# Mutating a helical minibinder against a bacterial Ig-like domain

The target was an Ig-like domain-containing protein from Gammaproteobacteria, possibly just one domain of it.

Target sequence: SQTAGVSAVTASINSSSQSRNVTFIADVRTAQIADLVVIKDGSEADGSTANTLRARVTDANGNTLAGQTVSVLAGNGATTAPTVTTQPDGTVEISVTSQTAGVSAVTASINSW

Starting binder, 71 residues: SSEEEEKEEELAALMQAYQKDHMMMMKAKMEEFEASGGEMSLEELHAEIAQEATRLRAMYYERYLAIMARN

Modelled complex:
Amino acid sequence: SQTAGVSAVTASINSSSQSRNVTFIADVRTAQIADLVVIKDGSEADGSTANTLRARVTDANGNTLAGQTVSVLAGNGATTAPTVTTQPDGTVEISVTSQTAGVSAVTASINSW
Amino acid sequence: SSEEEEKEEELAALMQAYQKDHMMMMKAKMEEFEASGGEMSLEELHAEIAQEATRLRAMYYERYLAIMARN
Repeated sequence: SQTAGVSAVTASINSSSQSRNVTFIADVRTAQIADLVVIKDGSEADGSTANTLRARVTDANGNTLAGQTVSVLAGNGATTAPTVTTQPDGTVEISVTSQTAGVSAVTASINSW
Repeated sequence: SSEEEEKEEELAALMQAYQKDHMMMMKAKMEEFEASGGEMSLEELHAEIAQEATRLRAMYYERYLAIMARN
């Protein structure tokens, strides 16, 4: 048969290599807030209609970090949850309400290791 | 109770103390920012919180490592 030689070459090439996987994980020791962006703004100061922000947490090398607890504080009488936890994609939504019209600063910081 | 349970309780208490100090630091910085009447920018507020958060974490993490190292 004319095809035996070709089959042997293909099999030899395929049998000459092996591979294995190793896994690296993100470094929680260097956790940081990589982004804090406003998603919804301009809500009425009625105590119930929220403005929203999104935080994204990474290590120093940009790898996303799920399950990170983030402390949140809002100024000018605005209200937030005091902590939020990042989702599997390393992000978390922050909802802010207020009964005081005007600008409210919102800050987020990592409080876990 | 075992020694492992005592270590676990000690670590939990340490984390609670760290988180309390962290929130108190954030509150103090927010109050300073709001009292500044605009002299402190939002960027400065965030930078100061990041700086103090790094210092607090380093201090508490050192205690965490000491507890973890005990047999």

The site comprised target strand residues L36, S71 to A74, T83 and V106 to I110, with loop residues V28, R29, G75, N76, P82, A105 and N111 to W113. The binder met it with two helices. All structures and outcomes here were predicted, and none was checked by experiment. Each variant was built on and compared with the baseline, the best design up to that point.

## 1. Positions 26 and 57

The variant with M to Q at position 26 and R to N at position 57 looked like a far worse binder than the baseline in the prediction. It could not be placed reliably on the target. Binder M26 had lain across target S71 to L73 and T107 to S109, while R57 had hydrogen-bonded to the backbone of target V28, R29 and S112. Polar glutamine may have suited the strands poorly, or asparagine may have been too short.

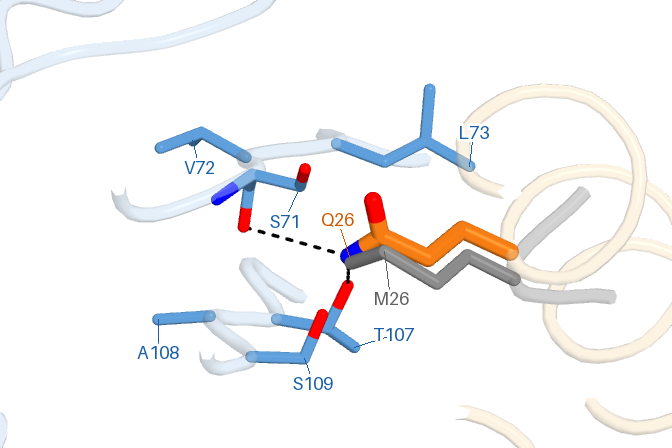
M to Q at position 26 beside target S71 to L73 and T107 to S109, with the old side chain gray, the new one orange and target residues blue. These views use one predicted model apiece and draw its polar contacts as dashes; some don't hold up in repeat predictions, and the text doesn't count them.

## 2. Positions 49 and 64

With I to L at position 49 and Y to Q at position 64, the complex was predicted to form less readily. Binder I49 had rested against target T107, and Y64 against target W113. The new binding geometry was too uncertain to show which mutation mattered.

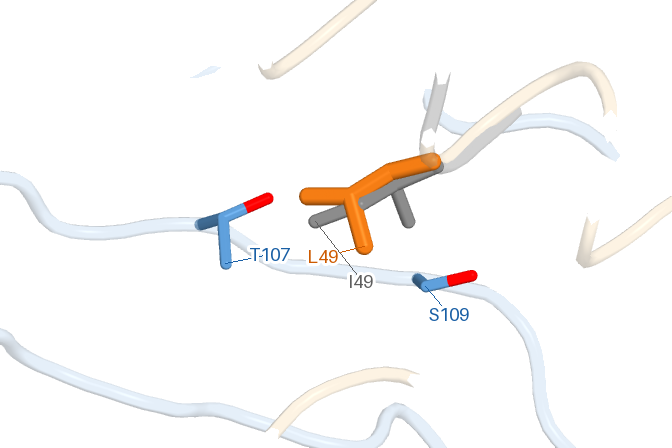
I to L at position 49, with target T107 and S109.

## 3. Position 61

Carrying Y to R at position 61, the binder was expected to be about as strong as the baseline. The tyrosine's contact with target W113 gave way to a positive charge near target R29, with which binder R57 lost contact. The model appeared to tolerate both changes.

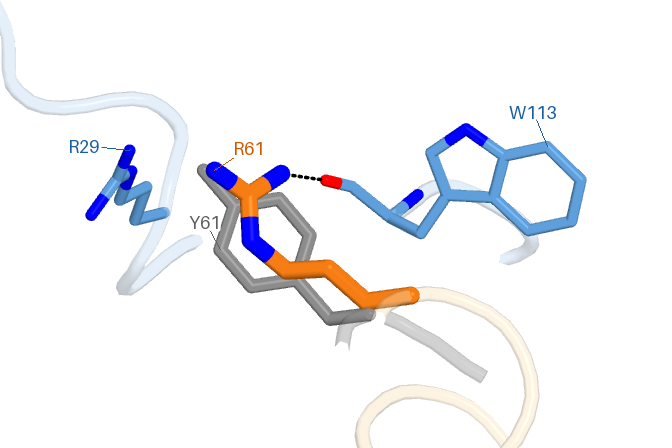
Y to R at position 61, with target R29 and W113.

## 4. Positions 18 and 64

Per the model, Y to R at position 18 and Y to V at position 64 probably left recognition intact. Binder Y18 had leaned on target N111 and W113; the arginine hydrogen-bonded to N111 and lay against S112 and W113. Binder V64 still reached W113. Keeping that ring covered may have been enough, although binder R57 lost touch with target R29.

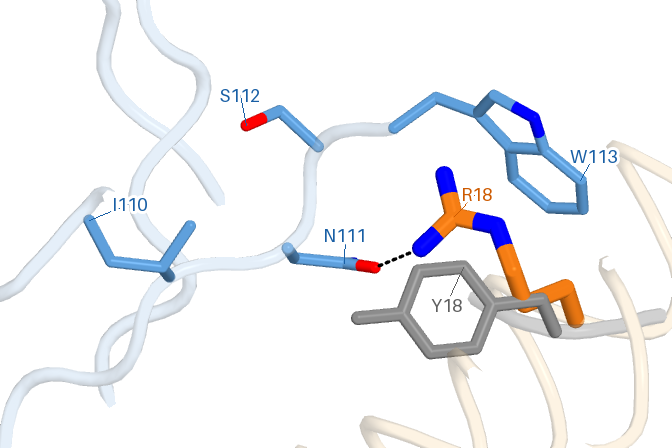
Y to R at position 18, with target I110 to W113.

## 5. Position 6

The variant with E to K at position 6 looked neither better nor worse in the prediction. Neither side chain consistently reached the target, which probably made the charge reversal harmless.

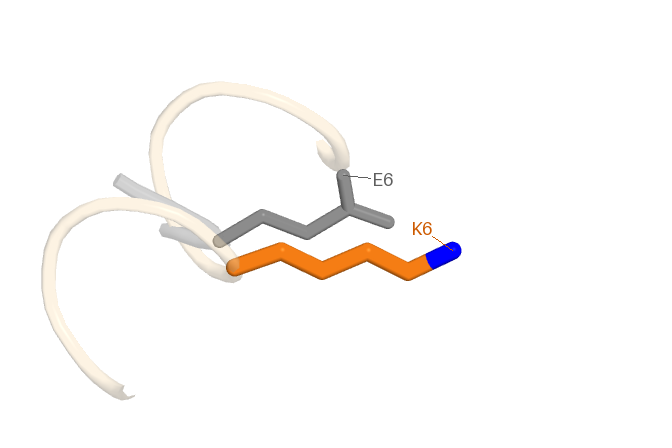
E to K at position 6, with no target residue close enough to draw.

## 6. Positions 26 and 57

With M to Y at position 26 and R to N at position 57, the complex was predicted to form far less readily. No dependable placement emerged. Tyrosine may have fitted the target strands poorly, but the shortening of binder R57, which had reached the target's loop backbone, could equally have been responsible.

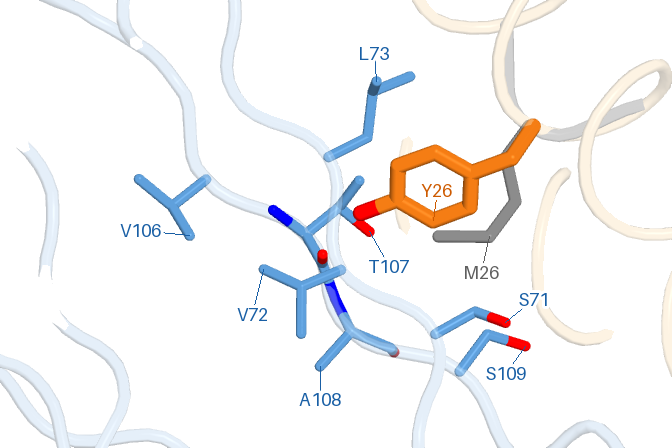
M to Y at position 26, laid onto the earlier design's pose, with target S71 to L73 and V106 to S109.

## 7. Positions 33 and 49

Carrying F to Y at position 33 and I to V at position 49, the binder was predicted to be stronger. Binder Y33 kept the phenylalanine's contact with target A105. The smaller V49 only grazed target T107 and S109, where isoleucine had pressed against T107. These contacts did not explain the gain. Both mutations entered the baseline.

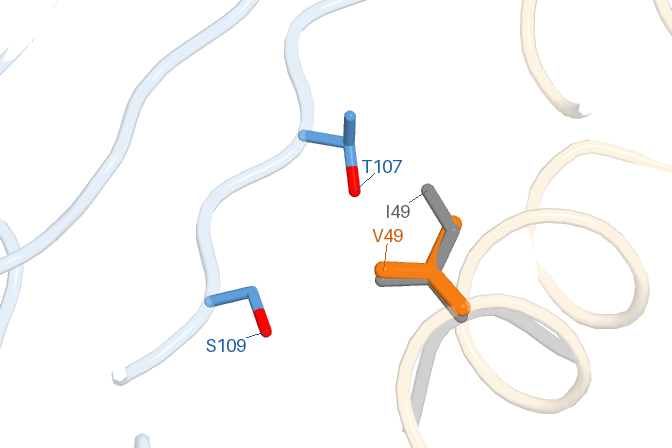
I to V at position 49, with target T107 and S109.

## 8. Positions 30 and 46

Per the model, M to A at position 30 and H to A at position 46 probably impaired recognition. Binder M30 had covered target L73 to G75 and A105, whereas alanine just brushed L73. Binder position 46 lost its light contact with target T107 and A108. The lost methionine surface was a plausible cause, though it was not tested alone.

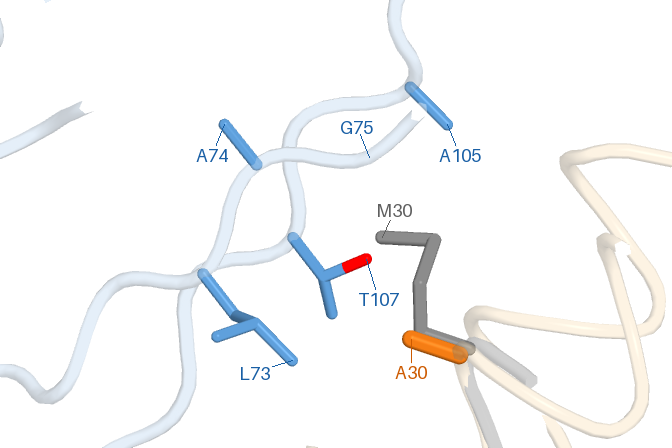
M to A at position 30, with target L73 to G75, A105 and T107.

## 9. Position 19

The variant with Q to I at position 19 looked about equal to the baseline in the prediction. Both side chains only skimmed target N111, so polarity here apparently mattered little.

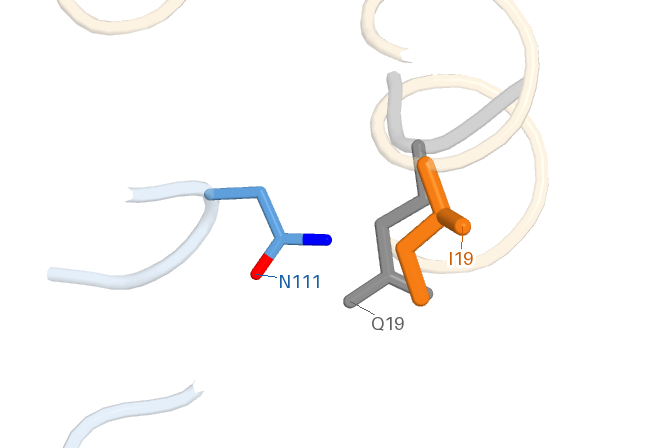
Q to I at position 19, with target N111.

## 10. Position 22

With H to N at position 22, the complex was predicted to form more readily. Asparagine kept the hydrogen bond to target S109 but shed the histidine's packing against S109 and N111. Binder M15 and Y18 gained contact with target S112, and Y18 hydrogen-bonded to the backbone of target I110. The smaller polar residue may have let its neighbors settle closer. This variant became the baseline.

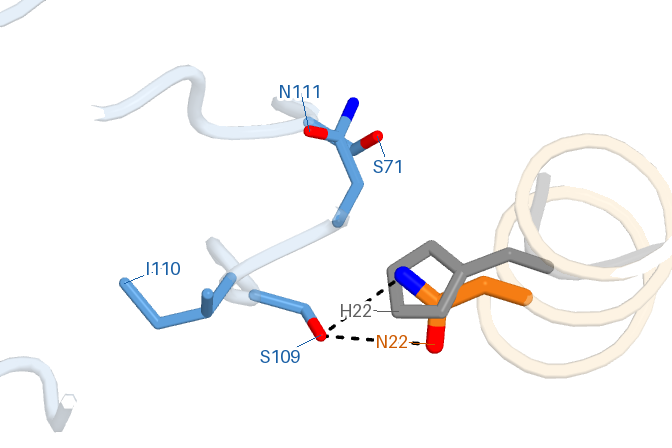
H to N at position 22, with target S71 and S109 to N111.

## 11. Positions 27 and 56

Carrying K to R at position 27 and L to I at position 56, the binder was expected to be stronger. Arginine lay against target L73, as lysine had, and binder position 56 stayed off the interface. Binder H46 gained a hydrogen bond to target T107, a possible indirect benefit of either mutation. Both were carried forward.

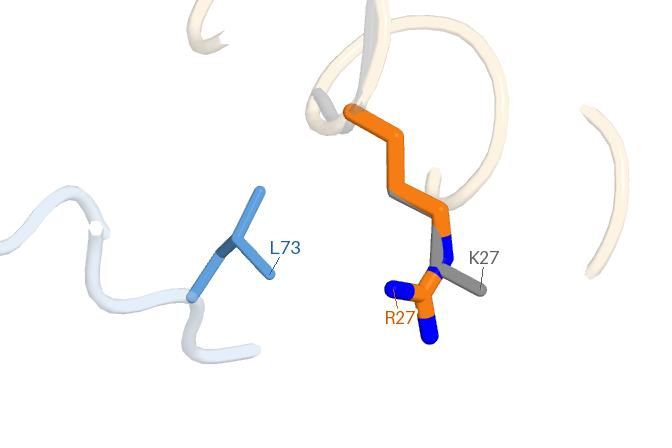
K to R at position 27, with target L73.

## 12. Position 53

Per the model, A to Q at position 53 probably impaired recognition severely. Alanine had only grazed target S109, whereas glutamine pressed against it, and binder L14 gained contact with target W113. Added contact did not explain the loss, though the larger side chain may have crowded the strand.

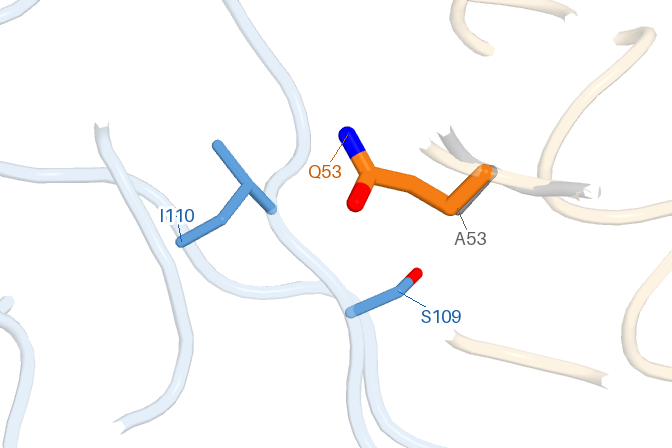
A to Q at position 53, with target S109 and I110.

## 13. Positions 18 and 19

The variant with Y to Q at position 18 and Q to I at position 19 looked like a worse binder in the prediction. Binder Q18 hydrogen-bonded to target W113 but lost the tyrosine's packing there and its bond to the I110 backbone. Binder I19 touched target T83 and N111 but gave up a bond to the N111 backbone, and binder N22 and M26 lost hold of target S109. Isoleucine alone had been neutral on an earlier baseline, making position 18 the likelier cause.

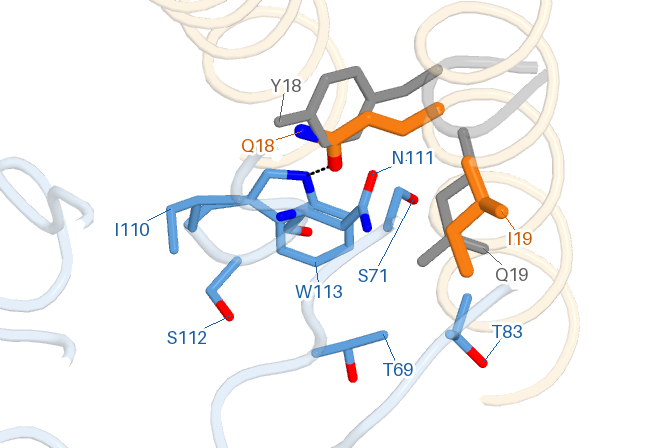
Y to Q at position 18 and Q to I at position 19, with target T69, S71, T83 and I110 to W113.

## 14. Position 21

With D to E at position 21, the complex was predicted to form about as readily. The mutation kept the negative charge, and neither side chain made lasting contact with the target.

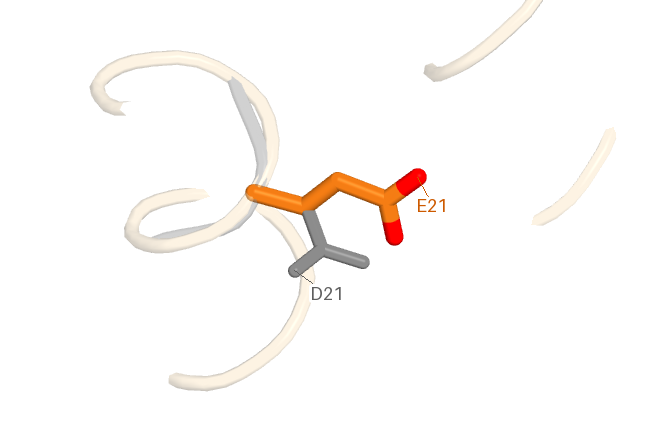
D to E at position 21, with no target residue close enough to draw.

## 15. Position 51

Carrying Q to R at position 51, the binder was expected to be much the same. The position stayed clear of the target, so the added charge probably had no partner there.

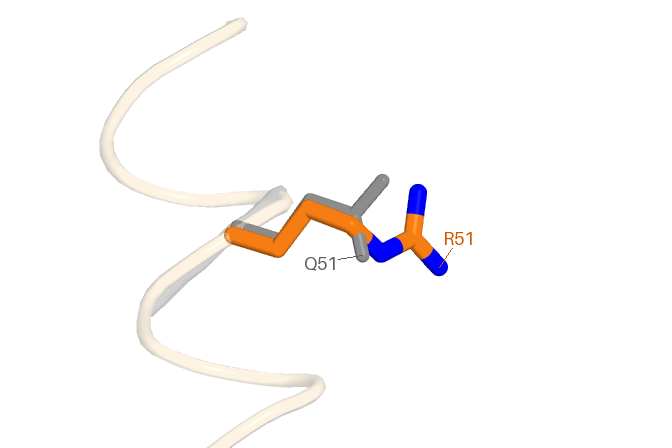
Q to R at position 51, with no target residue close enough to draw.

## 16. Position 26

Per the model, M to F at position 26 probably impaired recognition greatly. Phenylalanine touched the same target residues, S71 to L73 and T107 to S109, but binder H46 lost its hydrogen bond to T107. As with the earlier replacements here, the side chain may have matched the strands less well than a flexible, nonpolar methionine.

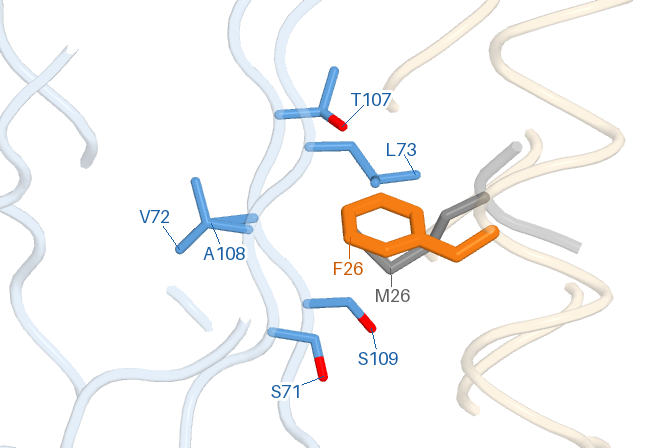
M to F at position 26, with target S71 to L73 and T107 to S109.

## 17. Position 54

The variant with T to A at position 54 looked neither better nor worse in the prediction. Threonine had not engaged the target, and neither did alanine.

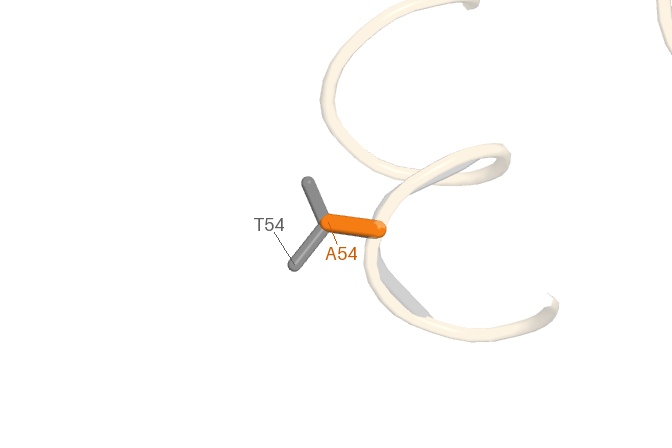
T to A at position 54, with no target residue close enough to draw.

## 18. Position 59

With M to K at position 59, the complex was predicted to form more readily. Neither residue held on to the target, so the effect was presumably indirect. Binder L14 gained contact with target W113, Y18 a hydrogen bond to the target S112 backbone, and N22 one to target N111. Binder M15, Q19 and R57 gave up interactions with that same loop. The mutation was kept.

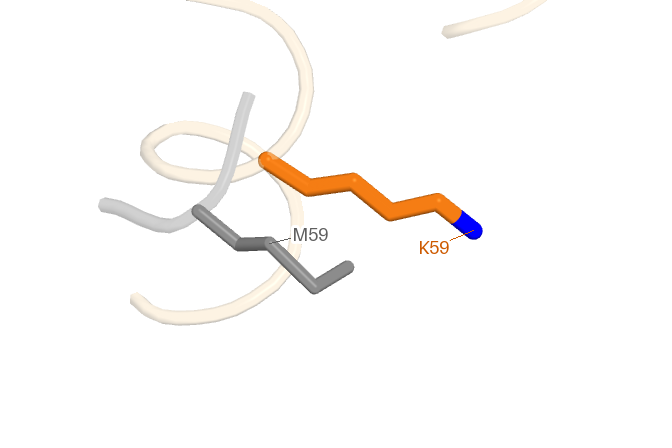
M to K at position 59, with no target residue close enough to draw.

## The best design and what the predictions favored

The best design was variant 18, which combined N22, R27, Y33, V49, I56 and K59. It was predicted to bind far better than the start, with a confidently modelled interface.

Final sequence: SSEEEEKEEELAALMQAYQKDNMMMMRAKMEEYEASGGEMSLEELHAEVAQEATRIRAKYYERYLAIMARN

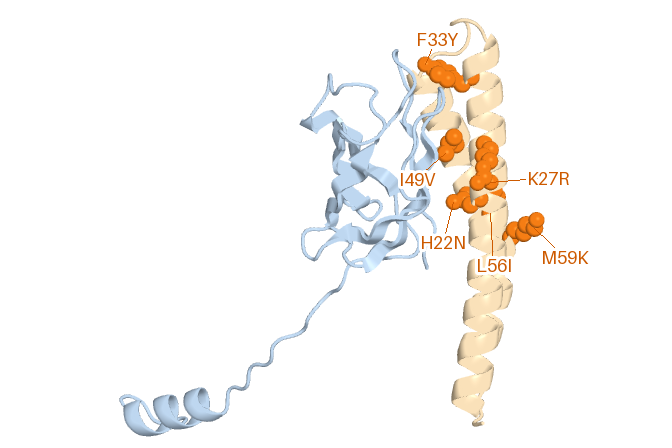
The final complex, with the target pale blue, the binder pale orange and side chains that differ from the start as orange spheres.

The predictions favored flexible, nonpolar side chains over the target strands: methionine at binder position 26 and, less certainly, at 30. Beside them, they favored a compact hydrogen-bonding asparagine at 22, facing target S109 to N111, and a small residue at 53. Y33 with V49, and R27 with I56, helped as pairs.

Target W113 was surrounded by binder L14, M15, Y18, Y60, Y61 and Y64, with some latitude at 18, 61 and 64. Binder R57 reached the target's loop backbone and H46 hydrogen-bonded to target T107, though neither was mutated alone.

The predictions argued most clearly against phenylalanine at binder position 26 and glutamine at 53. Paired mutations also cast doubt on glutamine or tyrosine at 26, asparagine at 57, glutamine at 18 or 64, leucine at 49, and alanine at 30 or 46.